The target is a protein-tyrosine phosphatase from Gammaproteobacteria.

Target sequence: MNVHPYDSLPLSNGTTLVMTPCPGTKETTISEALATLQQAGVTTVVTMNADSELSSLGVASLGDEVADKGMRWFQFPVADDEEPEADFEAAWLEHKDALLALFNGGNVIAVHCRGGTGRTGLMSAIMMLESGYSWAEAKQQIQSIRPRALTLAPHLNYLKKQYSISE

Starting binder sequence: QLLTIPAGVKLLVKIDGKIYEAITTEPSEIDLEKNTARITVRIGDEEIEVDAKLDQPARVKKGFVAVDVDGKEFIFLRKNVEVN

The two are predicted to dock like this:
């Protein structure tokens, strides 16, 4: 029996980030993966995949299944290995206040992309920077559980432009 | 086809890769046939008005409408855009 993998990062603000690959792609069903995350305390799921990518991964129903289990679902699409563009930015404009309220409210928030590292690390950094963490601290904590996160030039360039980080 | 956005709507404006929150201060129009836009917004204390041909065709997607005009990218939430 396979169990959906995840790694937890407890933060000083009382919130825990859970970094994980796409539910339903690690030889579990979506429902089994979400149950594992829920048992780990997750109440909010943040998806970095666009609808077309979710469909190609066979998990188009992910958002509905998150909601069916009583969790909050957010989607902030970023193409694999690319910087955030208008679809991410529009989602951010619409939903950032709600997400950041949860992030600053001592919740357990799962962030995923396909593999749970690149776009997942990017989004984790964005939430931490928006909430007053320094770049050095965000980078150190995220890389402590995802060593290859925050290494792609398009992601670092986005963070430089939006948050004035030094890389 | 003519797309319109009312005054008082939040949007994003991207200038030189940096994103600013803005609000429309007058009704805005995007003419998909003429490939033109008239957009008036405020960023902080500054008002920006563009009335020109688009730098590239408008992107009309499920969640947003994005137009590039006068070297700036304006990103509207699709729900705030009316089709006339």
């Amino acid at each position: 029996m396979n169990v959906h993998p995840y790694d937890s990062l407890p933060l000083s603000n009382g919130t825990t980030l859970v970094m994980t690959p796409c539910p339903g792609t690690k030889e579990t069903t979506i429902s089994e993966a979400l149950a594992t995350l829920q048992q780990a305390g997750v109440t909010t799921v943040v998806t970095m995949n666009a609808d077309s990518e979710l469909s190609s991964l066979g998990v188009a129903s992910l958002g509905d299944e998150v909601a069916d289990k009583g969790m909050r679902w957010f989607q902030f699409p970023v193409a694999d290995d690319e910087e955030p563009e208008a679809d991410f930015e529009a989602a951010w404009l619409e939903h950032k206040d709600a997400l950041l309220a949860l992030f600053n409210g001592g919740n357990v928030i799962a962030v995923h992309c396909r593999g749970g590292t690149g776009r997942t690390g990017l989004m984790s950094a964005i939430m931490m920077l928006e909430s007053g963490y320094s770049w050095a601290e965000a980078k150190q904590q995220i890389q402590s559980i995802r060593p290859r996160a925050l290494t792609l030039a398009p992601h670092l360039n986005y963070l430089k432009k939006q948050y004035s980080i030094s890389e | 086809q003519l797309l319109t956005i009312p005054a008082g709507v939040k949007l994003l404006v991207k200038i030189d890769g940096k994103i600013y929150e803005a609000i429309t201060t007058e009704p805005s129009e995007i003419d998909l046939e003429k490939n033109t836009a008239r957009i008036t917004v405020r960023i902080g204390d500054e008002e920006i008005e563009v009335d020109a041909k688009l730098d590239q065709p408008a992107r009309v997607k499920k969640g947003f409408v994005a137009v590039d005009v006068d070297g700036k990218e304006f990103i509207f939430l699709r729900k705030n855009v009316e089709v006339n």

All structures and changes in binding described here are computed predictions, and none has been measured.

## Round 1

Problem: The starting minibinder is the first template, the best design so far against which swaps are judged. What does Phe64→Asp do to it?

Solution: The variant is expected to be a far weaker binder. Phe64, on a binder strand, rests against the target's Ala86, Asp87 and Ala90, while the aspartate variant cannot be placed reliably. A short acid probably suits neither the nonpolar alanines nor the negative Asp87.

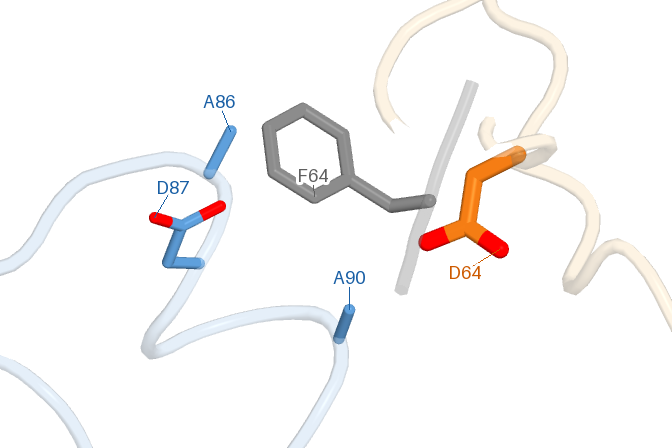
Phe64→Asp, with the old side chain in gray, the new in orange, and target Ala86, Asp87 and Ala90 in blue. Each close-up shows one of several predicted models, with close polar atoms joined by dashes; the text goes by what most predictions agree on, which may be fewer bonds.

## Round 2

Problem: How does Phe64→Arg/Leu77→Arg, with two positive charges, compare?

Solution: It is far inferior by the score. In the template, Leu77 extends the Phe64 patch across target Ala90, Leu93 and Glu94. With both arginines, no dependable complex emerges. Nearby target acids apparently cannot make up for lost nonpolar packing, though neither swap is tested alone.

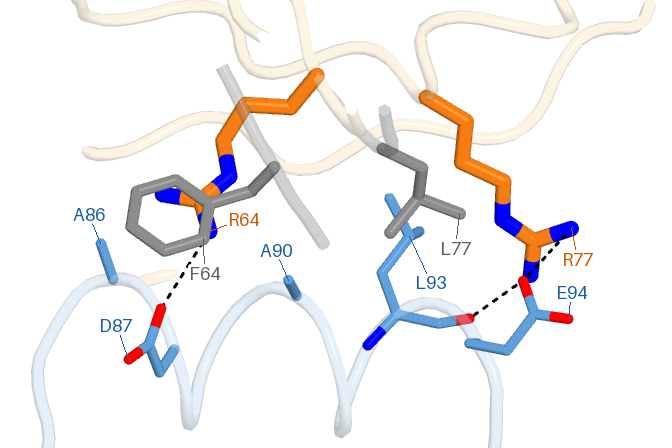
Phe64→Arg/Leu77→Arg beside target Ala86, Asp87, Ala90, Leu93 and Glu94.

## Round 3

Problem: What follows from the strand swap Arg59→Leu?

Solution: A weaker binder is expected, so the template stays. Arg59 only grazes target Ala86, and leucine makes no lasting contact. These contacts do not explain the loss.

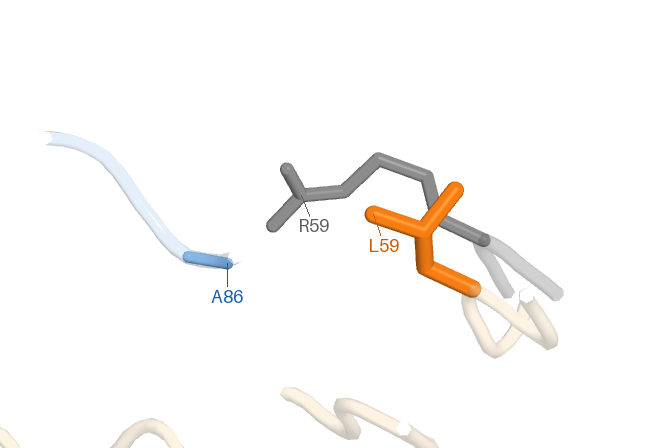
Arg59→Leu near target Ala86.

## Round 4

Problem: Ile19→Phe puts an aromatic ring on a binder strand. How does it fare?

Solution: It is expected to be a stronger binder and becomes the template. Ile19 lies against target Glu89 and Gln162. Phenylalanine keeps the Glu89 contact and a backbone hydrogen bond to Gln162 while reaching target Glu85 and Tyr158. That wider reach may account for the gain, even though binder Gly17 loses its own backbone bond to Gln162.

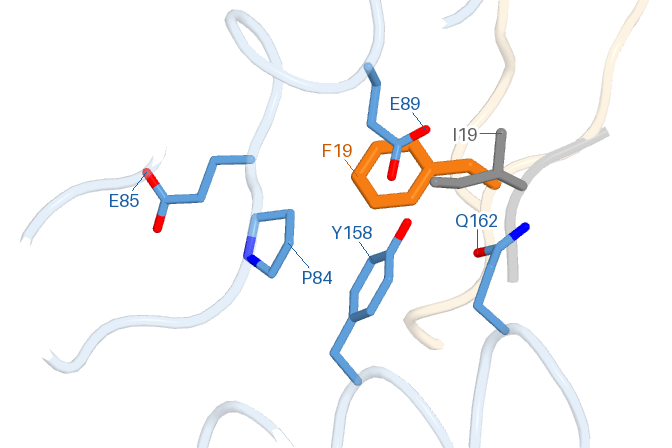
Ile19→Phe among target Pro84, Glu85, Glu89, Tyr158 and Gln162.

## Round 5

Problem: With Phe19 carried forward, what is the effect of Leu77→Asn?

Solution: By the score, the result is far inferior. Leucine covers Ala90, Leu93 and Glu94 on a target helix, whereas asparagine just brushes Glu94. Binder Phe19 also loses target Glu85. Since leucine and asparagine are similar in size, nonpolar character is probably what counts here.

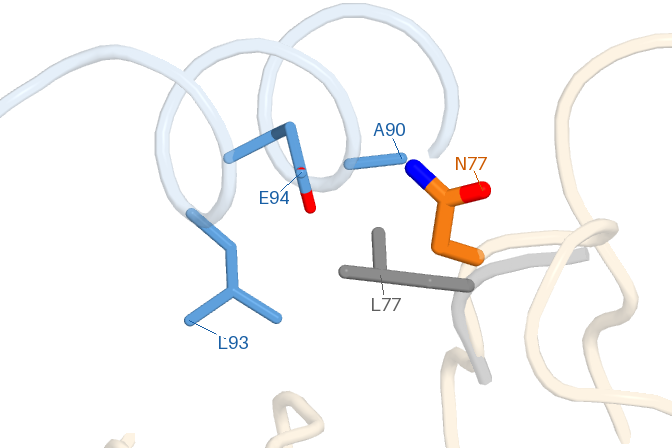
Leu77→Asn facing target Ala90, Leu93 and Glu94.

## Round 6

Problem: What happens when Glu21→Val removes a charge from a binder strand?

Solution: Predicted binding is about the same, and Glu21 stays. Valine preserves the contact with target Leu93 but gives up the salt bridge to target Lys96. That bridge seems dispensable, perhaps because water competes well for surface charges.

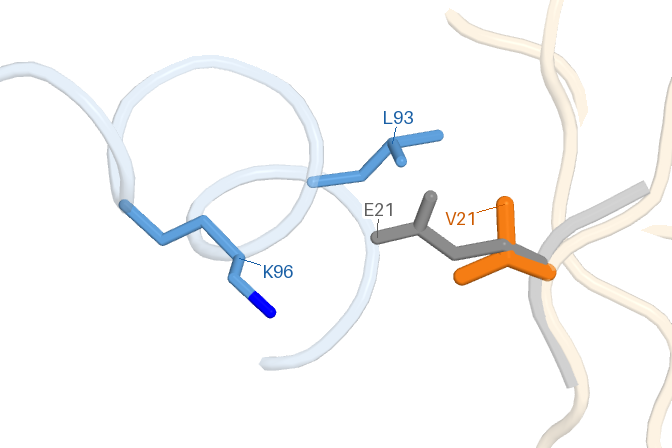
Glu21→Val with target Leu93 and Lys96.

## Round 7

Problem: Phe19→Ser trades a large ring for a small polar group. Where does it rank?

Solution: It is about level by the score, leaving the template unchanged. The ring's packing against target Glu85, Glu89 and Tyr158 gives way to a hydrogen bond with Glu89, and the backbone bond to Gln162 persists. Binder Lys14 gains a salt bridge to Glu89 and binder Ile75 meets Glu89 and Ala90, while binder Glu21 leaves Leu93. The new contacts plausibly offset the missing ring.

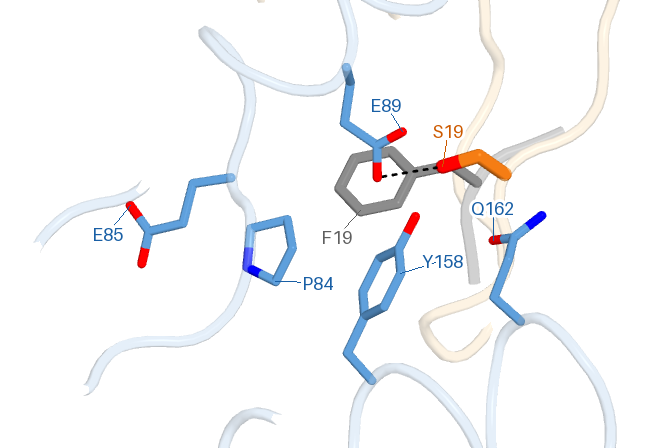
Phe19→Ser among target Pro84, Glu85, Glu89, Tyr158 and Gln162.

## Round 8

Problem: How does the binder respond to Gly17→Lys/Phe19→Lys, in a loop and the following strand?

Solution: It is expected to bind about as well as the template, which is retained. Gly17 scarcely reaches target Lys161, whereas Lys17 leans on it, forms a salt bridge with target Glu83 and makes a backbone bond to Gln162. Lys19 pairs with target Glu89, hydrogen-bonds to Tyr158 and keeps its backbone bond. The cost of stripping water from these charges may cancel the benefit of pairing them.

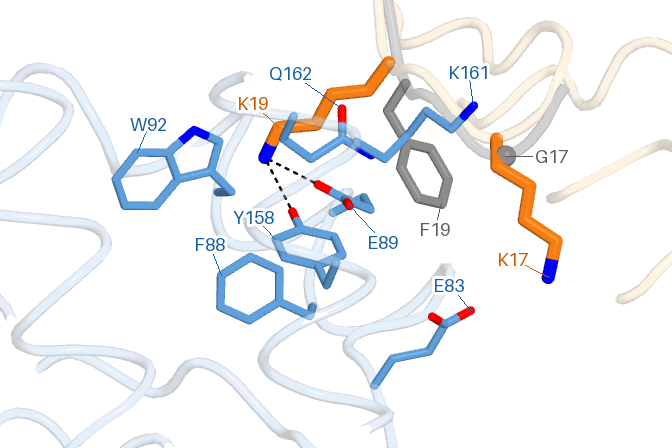
Gly17→Lys/Phe19→Lys with target residues including Glu83, Glu89, Tyr158, Lys161 and Gln162.

## Round 9

Problem: What is predicted for Phe19→Val/Leu77→Arg?

Solution: This design is expected to be a far weaker binder. The template's Phe19 reaches target Tyr158 and its Leu77 meets target Leu93, but the variant has no trustworthy placement. Arginine is the likelier cause, given round 5 and the tolerance of position 19, although the pair cannot be separated here.

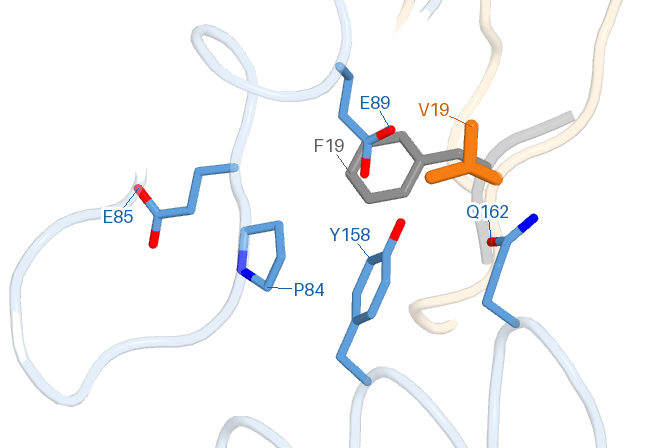
The Phe19→Val swap with target Pro84, Glu85, Glu89, Tyr158 and Gln162.

## Round 10

Problem: How do the strand swaps Lys18→Thr/Phe64→Ile perform together?

Solution: They leave the design far inferior by the score. Either residue at binder position 18 only skims target Lys161 and Gln162. Ile64 retains target Ala86 but loses Asp87 and Ala90, and binder Phe19 parts from Tyr158. New salt bridges, from binder Lys14 and Lys61 to target Glu85 and Asp87 respectively, do not rescue it. A branched side chain may be unable to cover the surface as a flat ring does.

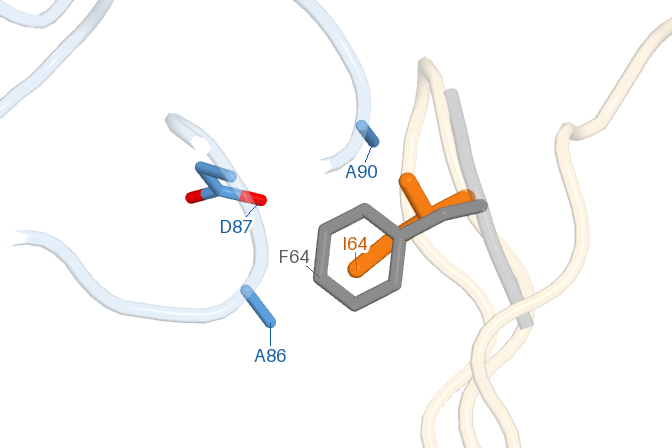
The Phe64→Ile swap against target Ala86, Asp87 and Ala90.

## Round 11

Problem: Leu12→His makes a strand position more polar. What results?

Solution: Expected binding hardly changes, and the swap is not kept. Leucine touches target Glu89 and Leu93, while histidine holds on to Leu93 and hydrogen-bonds to Glu89. It looks like an even exchange of packing for a polar contact.

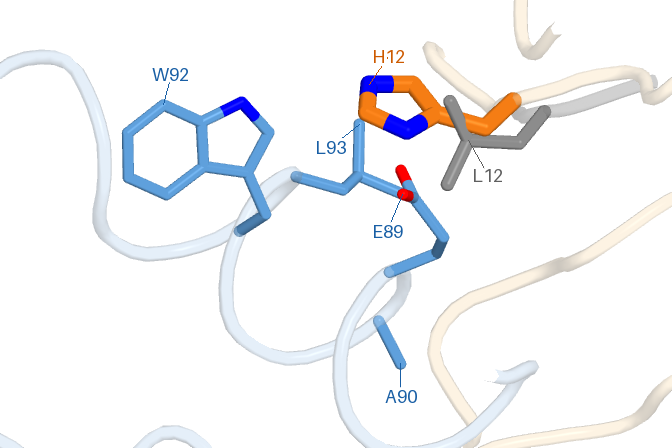
Leu12→His beside target Glu89, Ala90, Trp92 and Leu93.

## Round 12

Problem: What comes of shrinking two side chains with Leu12→Ala/Phe19→Asn?

Solution: The pair is superior by the score, and both swaps enter the template. Ala12 gives up target Glu89 and hardly reaches Leu93. Asn19 loses the ring's contacts with target Glu85 and Tyr158, but hydrogen-bonds to Glu89 and Gln162 while keeping the backbone bond. Binder Ile75 also settles against Glu89 and Ala90. The amide's bonds and a closer fit may both help, but neither swap can be credited alone.

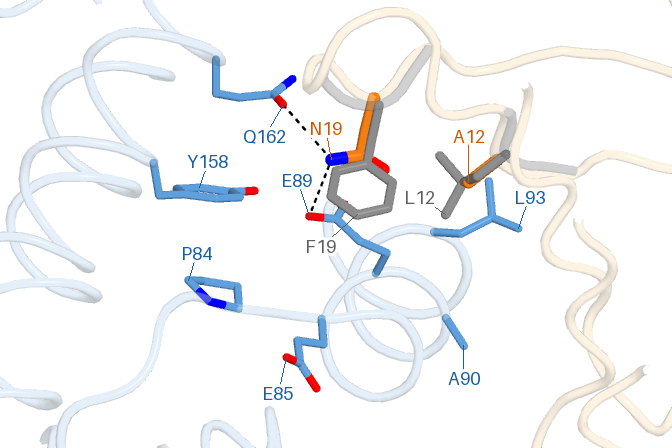
Leu12→Ala/Phe19→Asn with target residues including Glu85, Glu89, Leu93, Tyr158 and Gln162.

## Round 13

Problem: On the template carrying Ala12 and Asn19, what does Ile75→Glu do?

Solution: A far weaker binder is expected. From its strand, Ile75 contacts target Ala86, Glu89 and Ala90, and with glutamate the binding arrangement becomes uncertain. The acid probably spoils nonpolar packing and repels Glu89.

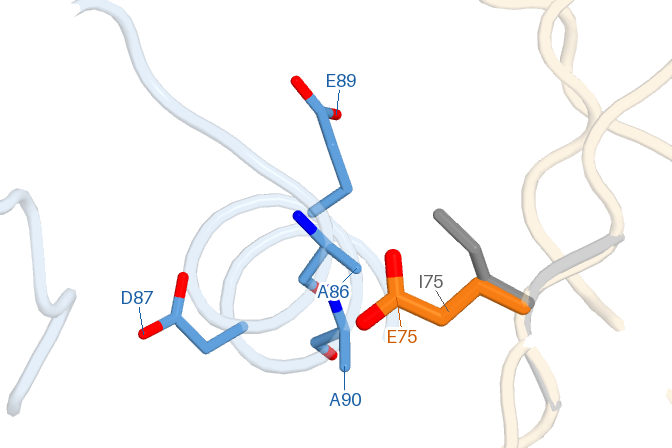
Ile75→Glu, overlaid on the template's pose, with target Ala86, Asp87, Glu89 and Ala90.

## Round 14

Problem: Phe64→Tyr adds a hydroxyl to the ring. How does it compare?

Solution: The two are roughly tied by the score, so Phe64 remains. Tyrosine covers the same target residues, Ala86, Asp87 and Ala90, and adds a hydrogen bond to Asp87. Binder Glu21 and Ile75 lose contact with target Leu93 and Glu89, respectively. The shared ring appears to do the main work.

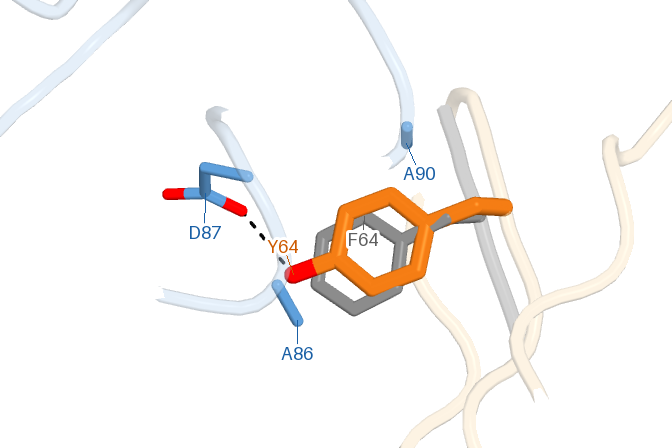
Phe64→Tyr against target Ala86, Asp87 and Ala90.

## Round 15

Problem: Where does Leu11→Arg/Phe64→Trp stand against the template?

Solution: It is far inferior by the score. Binder Leu11 has only a glancing contact with target Leu93, while Phe64 sits on the alanine patch. No convincing complex is modelled after the swaps. Tryptophan may be too bulky, though an effect of arginine on the binder's strand cannot be excluded.

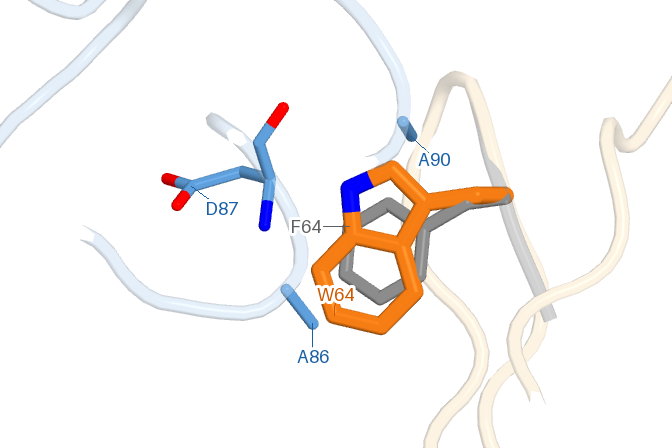
The Phe64→Trp swap, overlaid on the template's pose, with target Ala86, Asp87 and Ala90.

## Round 16

Problem: What is the outcome of Leu11→Glu/Ile75→Leu?

Solution: The variant is expected to be a weaker binder. Position 11 remains at the fringe of target Leu93. Leu75 keeps target Ala86 and Ala90 but loses Glu89, and a new salt bridge from binder Lys10 to target Asp97 does not make up the difference. Isoleucine's shape may fit better, although Glu11 could share the blame.

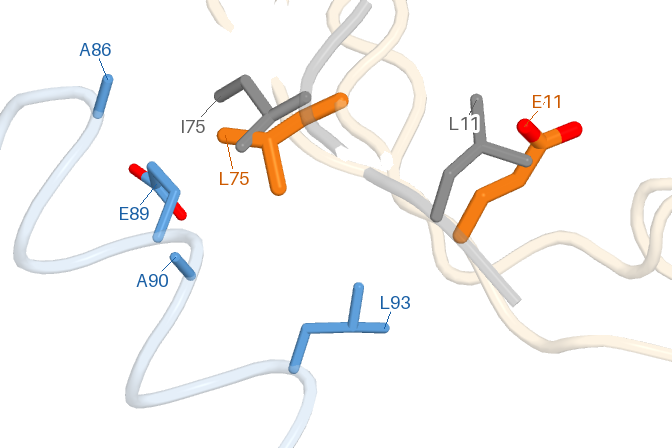
Leu11→Glu/Ile75→Leu near target Ala86, Glu89, Ala90 and Leu93.

## Round 17

Problem: How does Phe64→Val/Ile75→Thr, on neighboring strands, affect the design?

Solution: It is expected to make a far weaker binder. Val64 keeps only target Ala90, losing Ala86 and Asp87. Thr75 loses target Glu89 and Ala90 and merely grazes Ala86. Together, the smaller side chains probably leave too much of this patch uncovered.

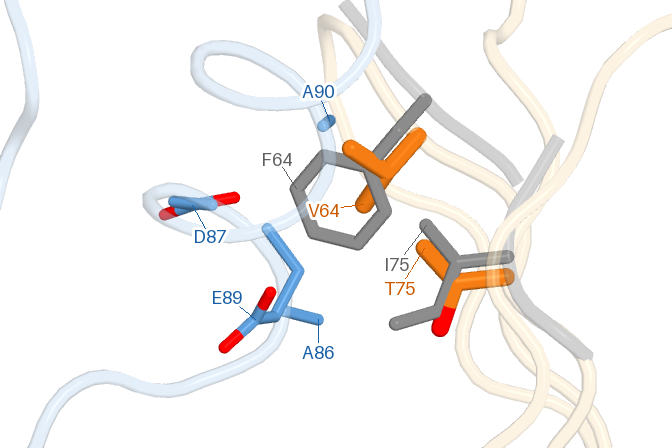
Phe64→Val/Ile75→Thr facing target Ala86, Asp87, Glu89 and Ala90.

## What the predictions favor

The best design is the round 12 template, which differs from the start by Leu12→Ala/Ile19→Asn. Its interface is modelled with confidence, and it is expected to be a far stronger binder than the starting design.

Final sequence: QLLTIPAGVKLAVKIDGKNYEAITTEPSEIDLEKNTARITVRIGDEEIEVDAKLDQPARVKKGFVAVDVDGKEFIFLRKNVEVN

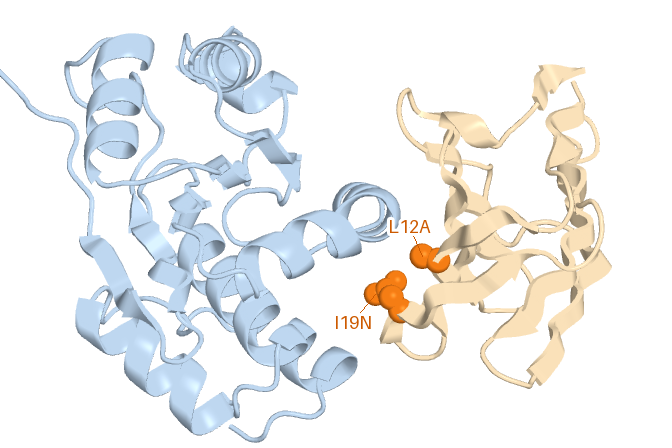
The whole final complex, with the target in pale blue, the binder in pale orange and side chains that differ from the start as orange spheres.

The predictions favor a nonpolar patch at binder positions 64, 75 and 77, laid against the mostly helical target stretch from Ala86 to Glu94. Position 64 does best with phenylalanine or tyrosine, 75 with isoleucine and 77 with leucine. Arg59 is also preferred to leucine, for reasons the contacts leave open.

Binder position 19 accepts varied side chains, keeping its backbone bond to target Gln162. The best combination places asparagine there, hydrogen-bonded to target Glu89 and Gln162, with a small alanine at binder position 12.

The changes to avoid are charged or small polar residues in the nonpolar patch and, on the evidence of paired swaps, aliphatic residues or tryptophan at 64. Extra salt bridges around the edge appear to be no substitute for that central packing.